The target was a DUF4142 domain-containing protein from Pseudovibrio.

Target sequence: MKTGKLHLTRRNALLGMSGSLIAAPALVSSALADNHGSTDYTNKTLTISPFSLAISEMATMKASNPLVRQFAELEREEQAAVSMIIESTGATPPPRPTALEDIYKKLEAASGDDFDRLYISTEITGHEDLLAVQTPEAGKKPVNVDVATATILVAFIHTHLAMLAEIRKQIG

Starting binder: MKKSEEKEIVELLVNVVKKTIKLAEKFAKQNPEFAKKMGENKGIGEHLFRLLLEFVKVFAGEDNAKWFIEKLKKQ

This is the structural model for those sequences.
């Protein structure tokens, strides 16, 4: 199996994850000791992530296009994991902004192709906004739970934006 | 963190990796432009796997990391 071979790239070095930085005992102690509660990063992330979870849960039931539904299933699980990880540091989600609640209600009222288009456009905007929050955090030192989560999210968001662009092309 | 919460997060991450690869492969088969964009990040699947594995080791311990590996080797 070739996937078990360590493959270090310039991208991994740019993320600050070079060498044995991930050596378990020292990193575990450092990451878990930083139970910081809510911060600017966690407030912004826990505004966007739980909203995407909520509309993706809706889309798993309401999406008419199979690709939209499959994306929603993926997004639901990812955003649930992200929220749980960040909340483990003592952070809590702020109240949903009125603008996002308005979009939620539009999605509840929509159906068929209109639902699919609104959901996908909302996810594109949300991923772009989330990327802007994660990118500066992912570069910080020392690495803690927030920085590690941001690093994971940058990779997820790039993949998801490519998928969302293709879904949008297919559904018009 | 509670052991049940650690396990739940690890199960979600396994599903995320599996569904990401499956959906990316579906798009790549259908669209050469998408396949090229994914290829620009050579080894993106390996990068995500390694990043998440190291996170699971740190966050949820060696037993959960072993389980993560075993569930993804069967893909």
């Amino acid at each position: 199996m070739k996937t078990g071979k360590l493959h270090l790239t310039r991208r991994n070095a740019l993320l600050g994850m070079s060498g044995s930085l991930i050596a378990a005992p020292a990193l575990v102690s450092s990451a878990l000791a930083d139970n910081h509660g809510s911060t600017d990063y966690t407030n912004k992330t826990l505004t966007i992530s739980p909203f995407s979870l909520a509309i993706s849960e809706m889309a798993t039931m309401k999406a008419s296009n199979p690709l939209v539904r499959q994306f929603a299933e993926l997004e639901r699980e990812e955003q649930a994991a992200v929220s749980m990880i960040i909340e483990s540091t003592g952070a809590t989600p702020p109240p949903r902004p009125t603008a996002l609640e308005d979009i939620y209600k539009k999605l509840e009222a929509a159906s068929g192709d209109d639902f699919d288009r609104l959901y996908i456009s909302t996810e594109i905007t949300g991923h772009e906004d989330l990327l802007a929050v994660q990118t500066p955090e992912a570069g910080k030192k020392p690495v803690n739970v927030d920085v590690a989560t941001a690093t994971i999210l940058v990779a997820f968001i790039h993949t998801h934006l490519a998928m969302l662009a293709e879904i949008r092309k297919q559904i018009g | 963190m509670k052991k049940s919460e650690e396990k739940e997060i690890v199960e979600l991450l396994v599903n995320v990796v599996k569904k990401t690869i499956k959906l990316a492969e579906k798009f790549a088969k259908q669209n050469p432009e998408f396949a090229k964009k994914m290829g620009e990040n050579k080894g993106i699947g390996e990068h995500l796997f390694r990043l998440l594995l190291e996170f699971v080791k740190v966050f949820a311990g060696e037993d959960n990391a072993k389980w993560f590996i075993e569930k993804l080797k069967k893909q």

Every structure and outcome here was predicted by computer, and none was measured.

## Trial 1

Thr20Ala, in the binder's first helix, was predicted to be very harmful. The threonine had only grazed the target's Leu74, Thr159 and Met163, yet with alanine the binder could not be placed reliably. Such light contacts did not explain so large a loss.

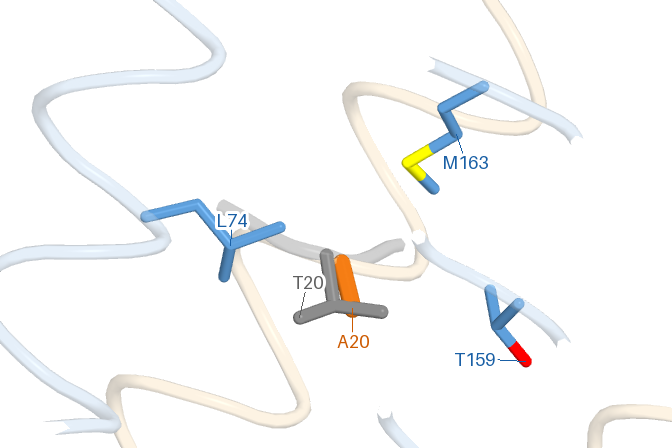
Thr20Ala beside the target's Leu74, Thr159 and Met163, with the old side chain gray, the new one orange and target residues blue. These views use one predicted model apiece and draw its polar contacts as dashes; the text follows the consensus of the predictions, so the two can differ.

## Trial 2

Phe34Trp, in helix 2, ranked lower than the starting design. Phenylalanine had rested against the target's Ala162, Met163 and Glu166. The variant had no dependable pose, perhaps because the larger indole did not fit there.

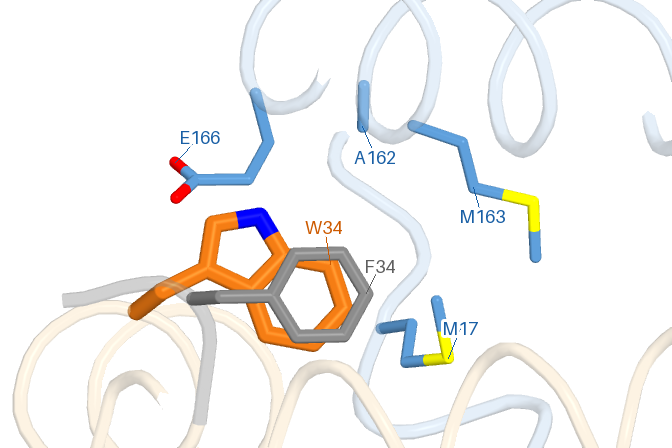
Phe34Trp with the target's Ala162, Met163 and Glu166.

## Trial 3

Leu23Phe, Phe27Tyr and Glu33Gln together sent computed binding far down. In helix 1, Leu23 and Phe27 had covered a largely nonpolar target patch including Leu67, Phe71, Met163 and Ile167. Glu33 had formed a salt bridge with the target's Lys169, though close to the like-charged Glu166. No credible pose emerged, and the substitutions could not be judged separately.

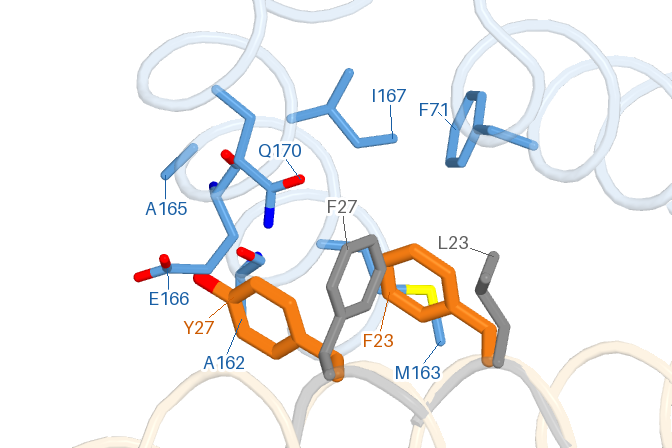
Leu23Phe and Phe27Tyr, overlaid on the earlier pose, near the target's Phe71, Met163, Glu166 and Ile167.

## Trial 4

Predicted affinity decreased sharply with Glu8Arg, Phe34Ser and Ile44Glu, and the binder's placement became uncertain. The substitutions reversed a charge beside the target's Met84, removed the ring lying on its Ala162 and Met163, and put an acid near its Thr159. Any of these could have contributed.

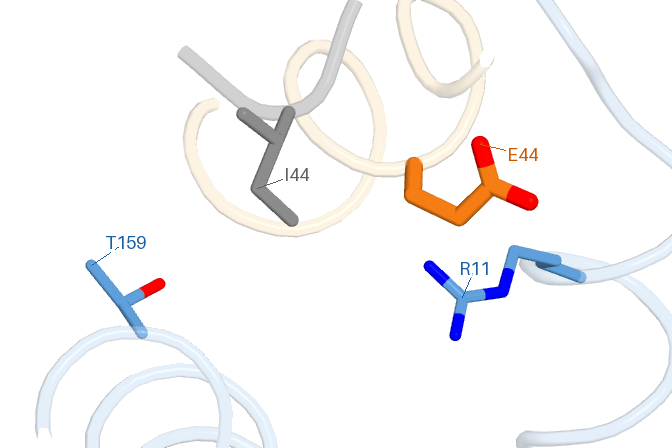
Ile44Glu, overlaid on the earlier pose, with the target's Arg11 and Thr159.

## Trial 5

Phe27Tyr alone was predicted to diminish binding greatly, leaving no trustworthy pose. Phenylalanine had nestled among the target's Leu67, Met163, Glu166 and Ile167. Tyrosine adds only a hydroxyl, which suggested that this mostly hydrophobic site lacked the room or a hydrogen-bond partner for it. This substitution could have been enough to account for trial 3.

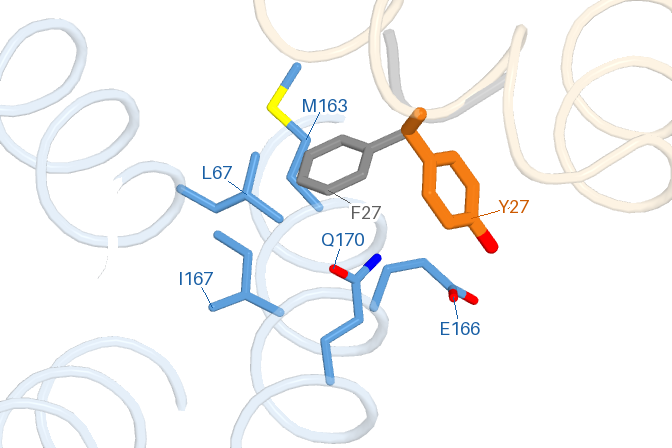
Phe27Tyr, overlaid on the earlier pose, among the target's Leu67, Met163, Glu166 and Ile167.

## Trial 6

With Lys22Arg, Gln30Ser and Phe59Tyr, the design ranked far higher and became the running best. Phe59, in helix 3, had leaned on the target's Ile85. In a shifted pose, tyrosine met the target's Ala31, Val145 and Ala148 and hydrogen-bonded to the backbone of its Asn144. Neither Arg22 nor Ser30 held a steady contact, so the tyrosine was the likeliest contributor, although it was not tested alone.

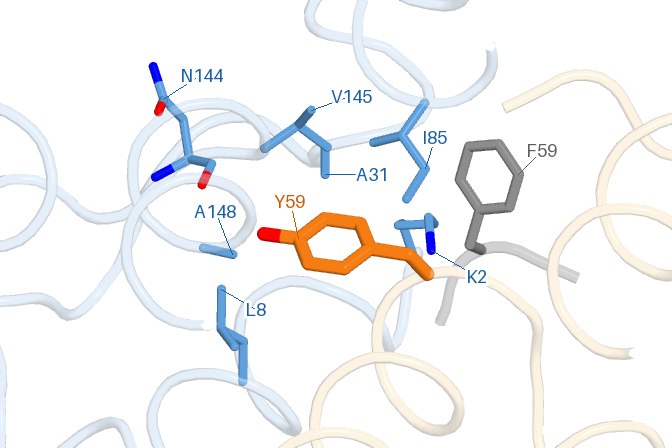
Phe59Tyr with the target's Ala31, Ile85, Asn144, Val145 and Ala148.

## Trial 7

Phe27Tyr, Ile44Ser and Phe55Ile were predicted to be highly harmful to the running best, and no reliable complex was found. Besides repeating the hydroxyl at position 27, the variant shrank two hydrophobic side chains in helix 3: Ile44, against the target's Thr159, and Phe55, against its Ile85 and Ala148.

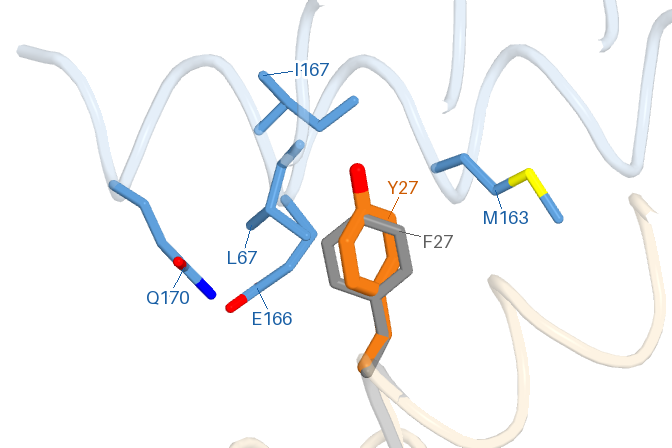
Phe27Tyr, overlaid on the earlier pose, near the target's Leu67, Met163 and Ile167.

## Trial 8

Computed binding went down steeply with Met1Phe, Glu8Asp and Glu54Trp. Met1 had touched the target's Ser88 and Glu8 its Met84, while Glu54 had no stable partner. Aspartate is shorter and less favorable in a helix than glutamate, but without a settled pose the cause stayed open.

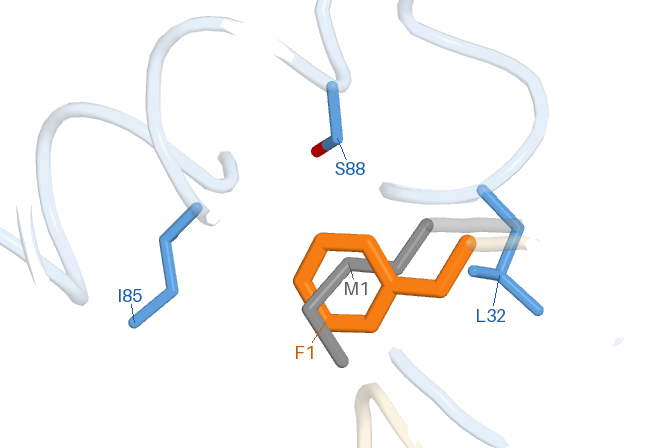
Met1Phe, overlaid on the earlier pose, with the target's Leu32, Ile85 and Ser88.

## Trial 9

Glu5Gln, Glu8Asp and Leu13Phe, all in helix 1, ranked far below the running best. Leucine had just brushed the target's Ala81, whereas phenylalanine engaged Ala81, Ile85 and Phe156. However, the binder moved: positions 5 and 8 left the target's Met84, and Leu12 left its Glu77 and Ala80. The bulkier ring may have gained contacts at its neighbors' expense.

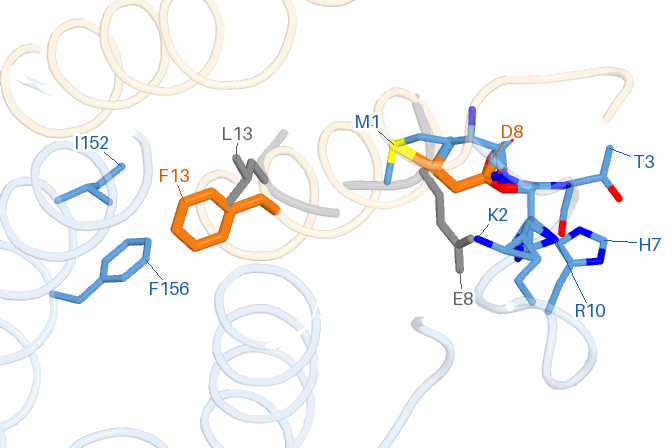
Leu13Phe and Glu8Asp, with the old binder overlaid on the new pose and the target's Arg10, Ile152 and Phe156 among the residues drawn.

## Trial 10

Arg50Glu, Leu51Pro and Phe55Leu, in helix 3, were predicted to diminish binding. Position 50 lost a faint contact, but Pro51 kept the target's Thr151 and Ile152, and Leu55 kept its Ile85 and Ala148 while adding Thr149. Proline may have distorted the helix. The pose also shifted, taking the binder's Glu5 and Glu8 off the target's Met84.

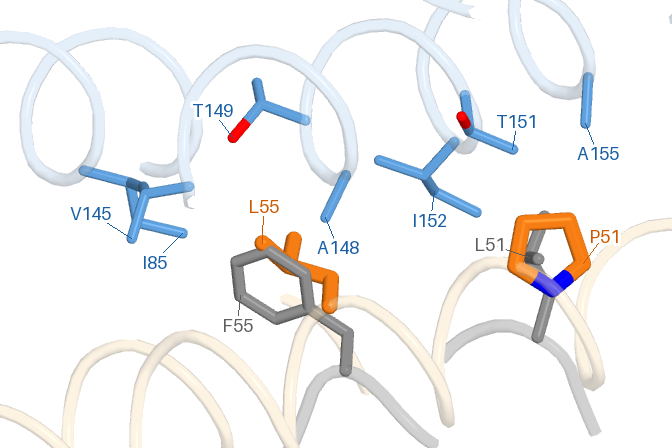
Phe55Leu and Leu51Pro near the target's Ile85, Ala148, Thr149, Thr151 and Ile152.

## Trial 11

Glu8Lys, Lys26Glu and Tyr59Phe brought a large decrease in predicted affinity. Lys8 stayed on the target's Met84, but position 26 lost contact with the target's Leu67 and its hydrogen bond to Gln70. Lacking the hydroxyl, Phe59 made no bond to the target's Asn144 and retained only Val145. This was consistent with a useful role for tyrosine, without isolating it.

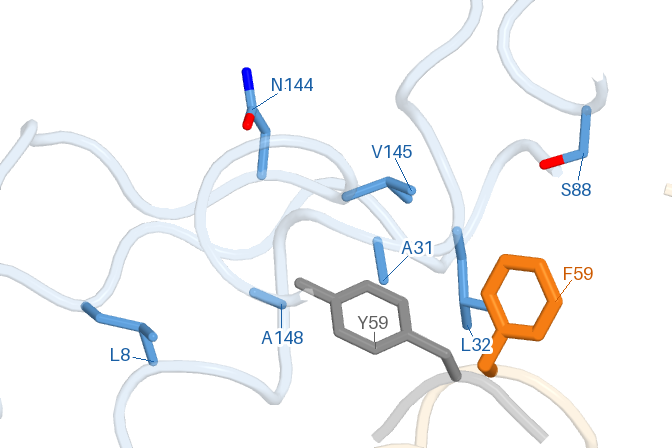
Tyr59Phe with the target's Ala31, Asn144, Val145 and Ala148.

## Trial 12

The combination of Lys19His, Ile44Met and Glu54Met ranked much lower. Lys19 had lain along the target's Leu74 and Glu77, and histidine kept Leu74 while hydrogen-bonding to Glu77. Position 44 gave up the target's Thr159, and both methionines made only glancing contacts. The new hydrogen bond apparently did not offset the other changes.

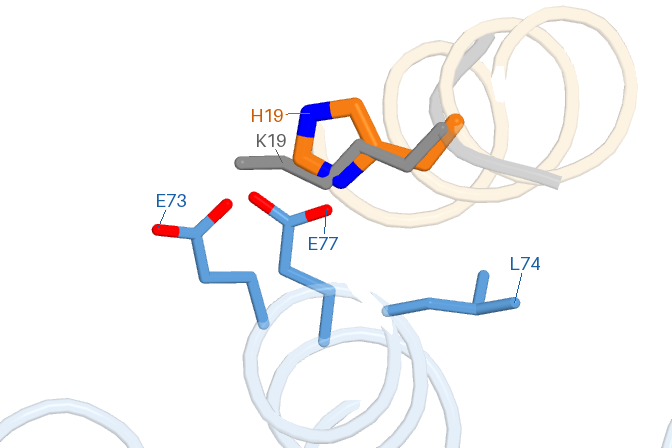
Lys19His, with the old binder overlaid on the new pose, beside the target's Glu73, Leu74 and Glu77.

## Trial 13

Lys19Leu was predicted to boost binding and was carried forward in the running best. Leucine kept the target's Leu74 but released Glu77, which accepted a hydrogen bond from the binder's Asn15 in the adjusted pose. A nonpolar side chain plausibly suited Leu74 better than a flexible, charged one.

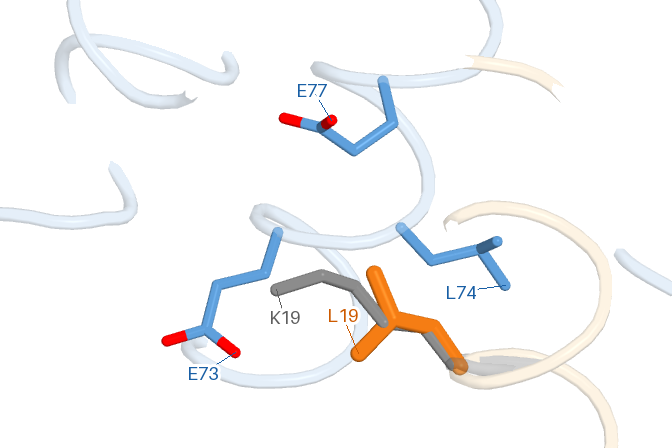
Lys19Leu, with the old binder overlaid on the new pose, beside the target's Glu73, Leu74 and Glu77.

## Trial 14

Ile21Val was predicted to be harmless, ranking about level with the running best, and was not kept. Neither side chain at this helix 1 position engaged the target steadily, which probably explained why losing one carbon mattered little.

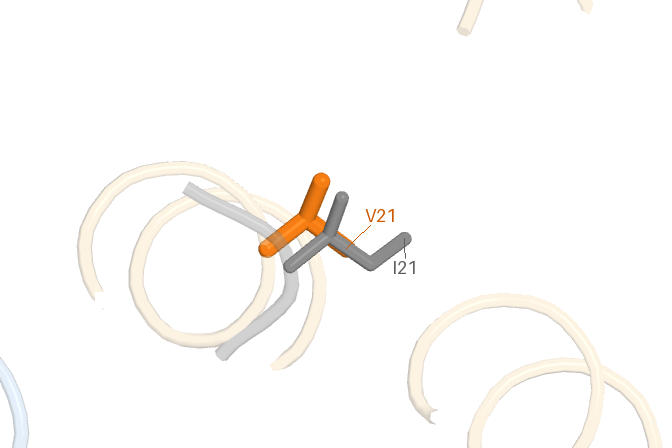
Ile21Val, with no target residue near enough to be drawn.

## Trial 15

Under Glu5Leu, Glu11Val and Leu51Glu, computed binding dropped a long way. Leu5 only skimmed the target's Met84, where glutamate had rested, and position 11 remained without a partner. Position 51 moved from the target's Ile152 to Thr151, perhaps because a carboxylate suits a hydrophobic neighbor poorly. The binder's Tyr59 also lost its bond to the target's Asn144.

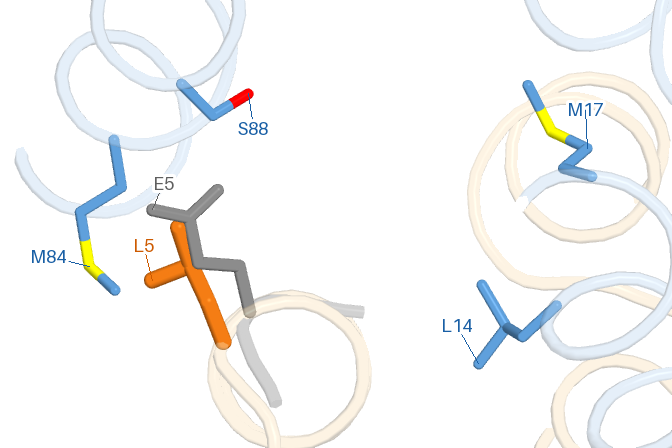
Glu5Leu near the target's Met84 and Ser88.

## Trial 16

Predicted affinity decreased with Met1His. The terminal methionine had lightly touched the target's Ile85 and Ser88, and histidine made no lasting contact. The effect may have been indirect: as the pose shifted, the binder's Tyr59 left the target's Ala148 and swapped its hydrogen bond from Asn144 to Ser88.

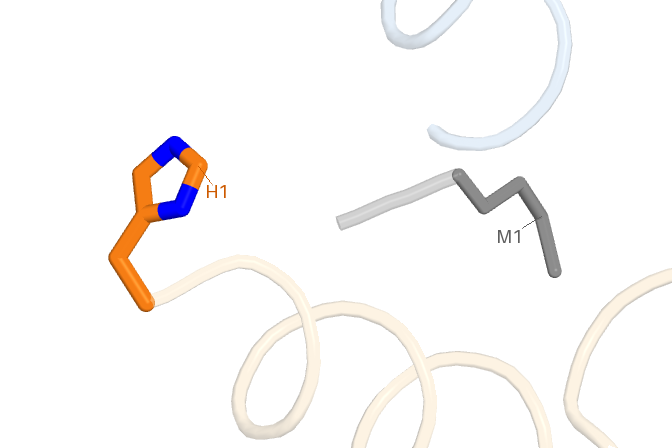
Met1His, with the old binder overlaid on the new pose and no target residue within drawing range.

## Trial 17

Lys26Glu, Gly43Asp and Leu48His were together predicted to be helpful, and all entered the running best. His48, in helix 3, kept leucine's contact with the target's Phe156 and added Thr159, a pairing that could suit a polar ring. Glu26 stayed against the target's Gln70 without lysine's hydrogen bond, and Asp43 had no steady partner. The binder's Arg22 now reached the target's Gln70 and formed a salt bridge with its Glu73. No single substitution could be credited, and Lys26Glu had also been part of the much lower-ranked trial 11.

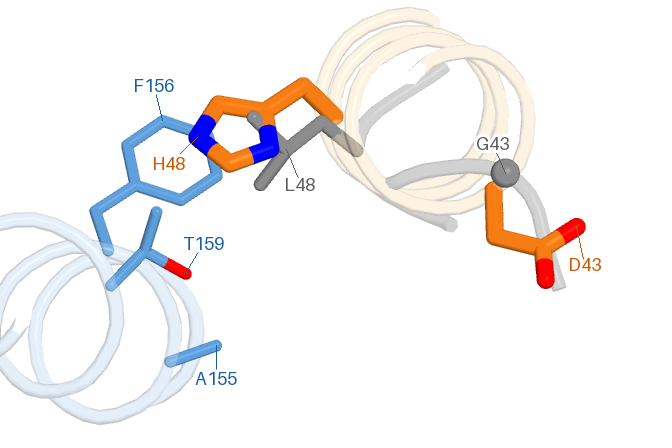
Leu48His and Gly43Asp, with the target's Ala155, Phe156 and Thr159.

## What the predictions favored

The best design came from trial 17 and ranked far above the start, with a confidently predicted interface. It carried Lys19Leu, Lys22Arg, Lys26Glu, Gln30Ser, Gly43Asp, Leu48His and Phe59Tyr.

Final binder: MKKSEEKEIVELLVNVVKLTIRLAEEFAKSNPEFAKKMGENKDIGEHHFRLLLEFVKVYAGEDNAKWFIEKLKKQ

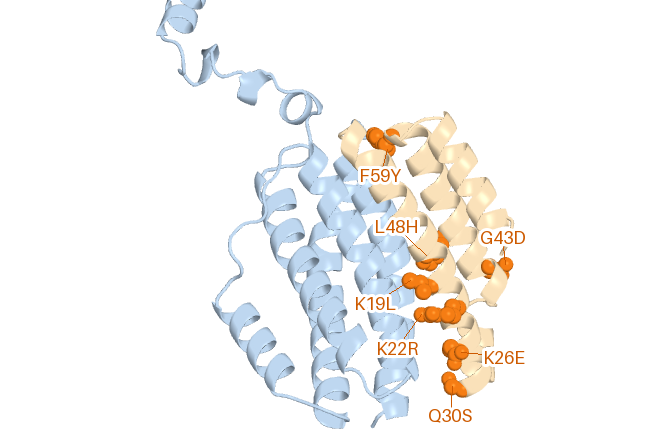
The final complex, with the target pale blue, the binder pale orange and side chains that differ from the start as orange spheres.

The predictions favored a broad hydrophobic face. In binder helix 1, aliphatic side chains at 9, 12, 16, 19 and 23 covered the target from Phe71 to Ile85. Phenylalanines at binder positions 27 and 34 occupied the region around the target's Met163 and Glu166. In helix 3, Leu51, Leu52 and Phe55 covered the target's Ala148, Ile152 and Phe156.

Polar groups were favored where they found partners. The binder's Tyr59 bonded to the backbone of the target's Asn144, Asn15 to its Glu77, Arg22 to its Gln70 and Glu73, Ser30 to its Gln170, and Asn31 to its Glu166. The binder's His48 sat against the target's Phe156 and Thr159. None of these was tested alone.

Single substitutions argued for leucine over lysine at binder position 19, and against alanine at 20, tyrosine at 27, tryptophan at 34 and histidine at 1. More tentatively, combined substitutions argued against shortening Glu8, enlarging Leu13, shrinking Phe55, placing proline or an acid at 51, and removing the hydroxyl of Tyr59.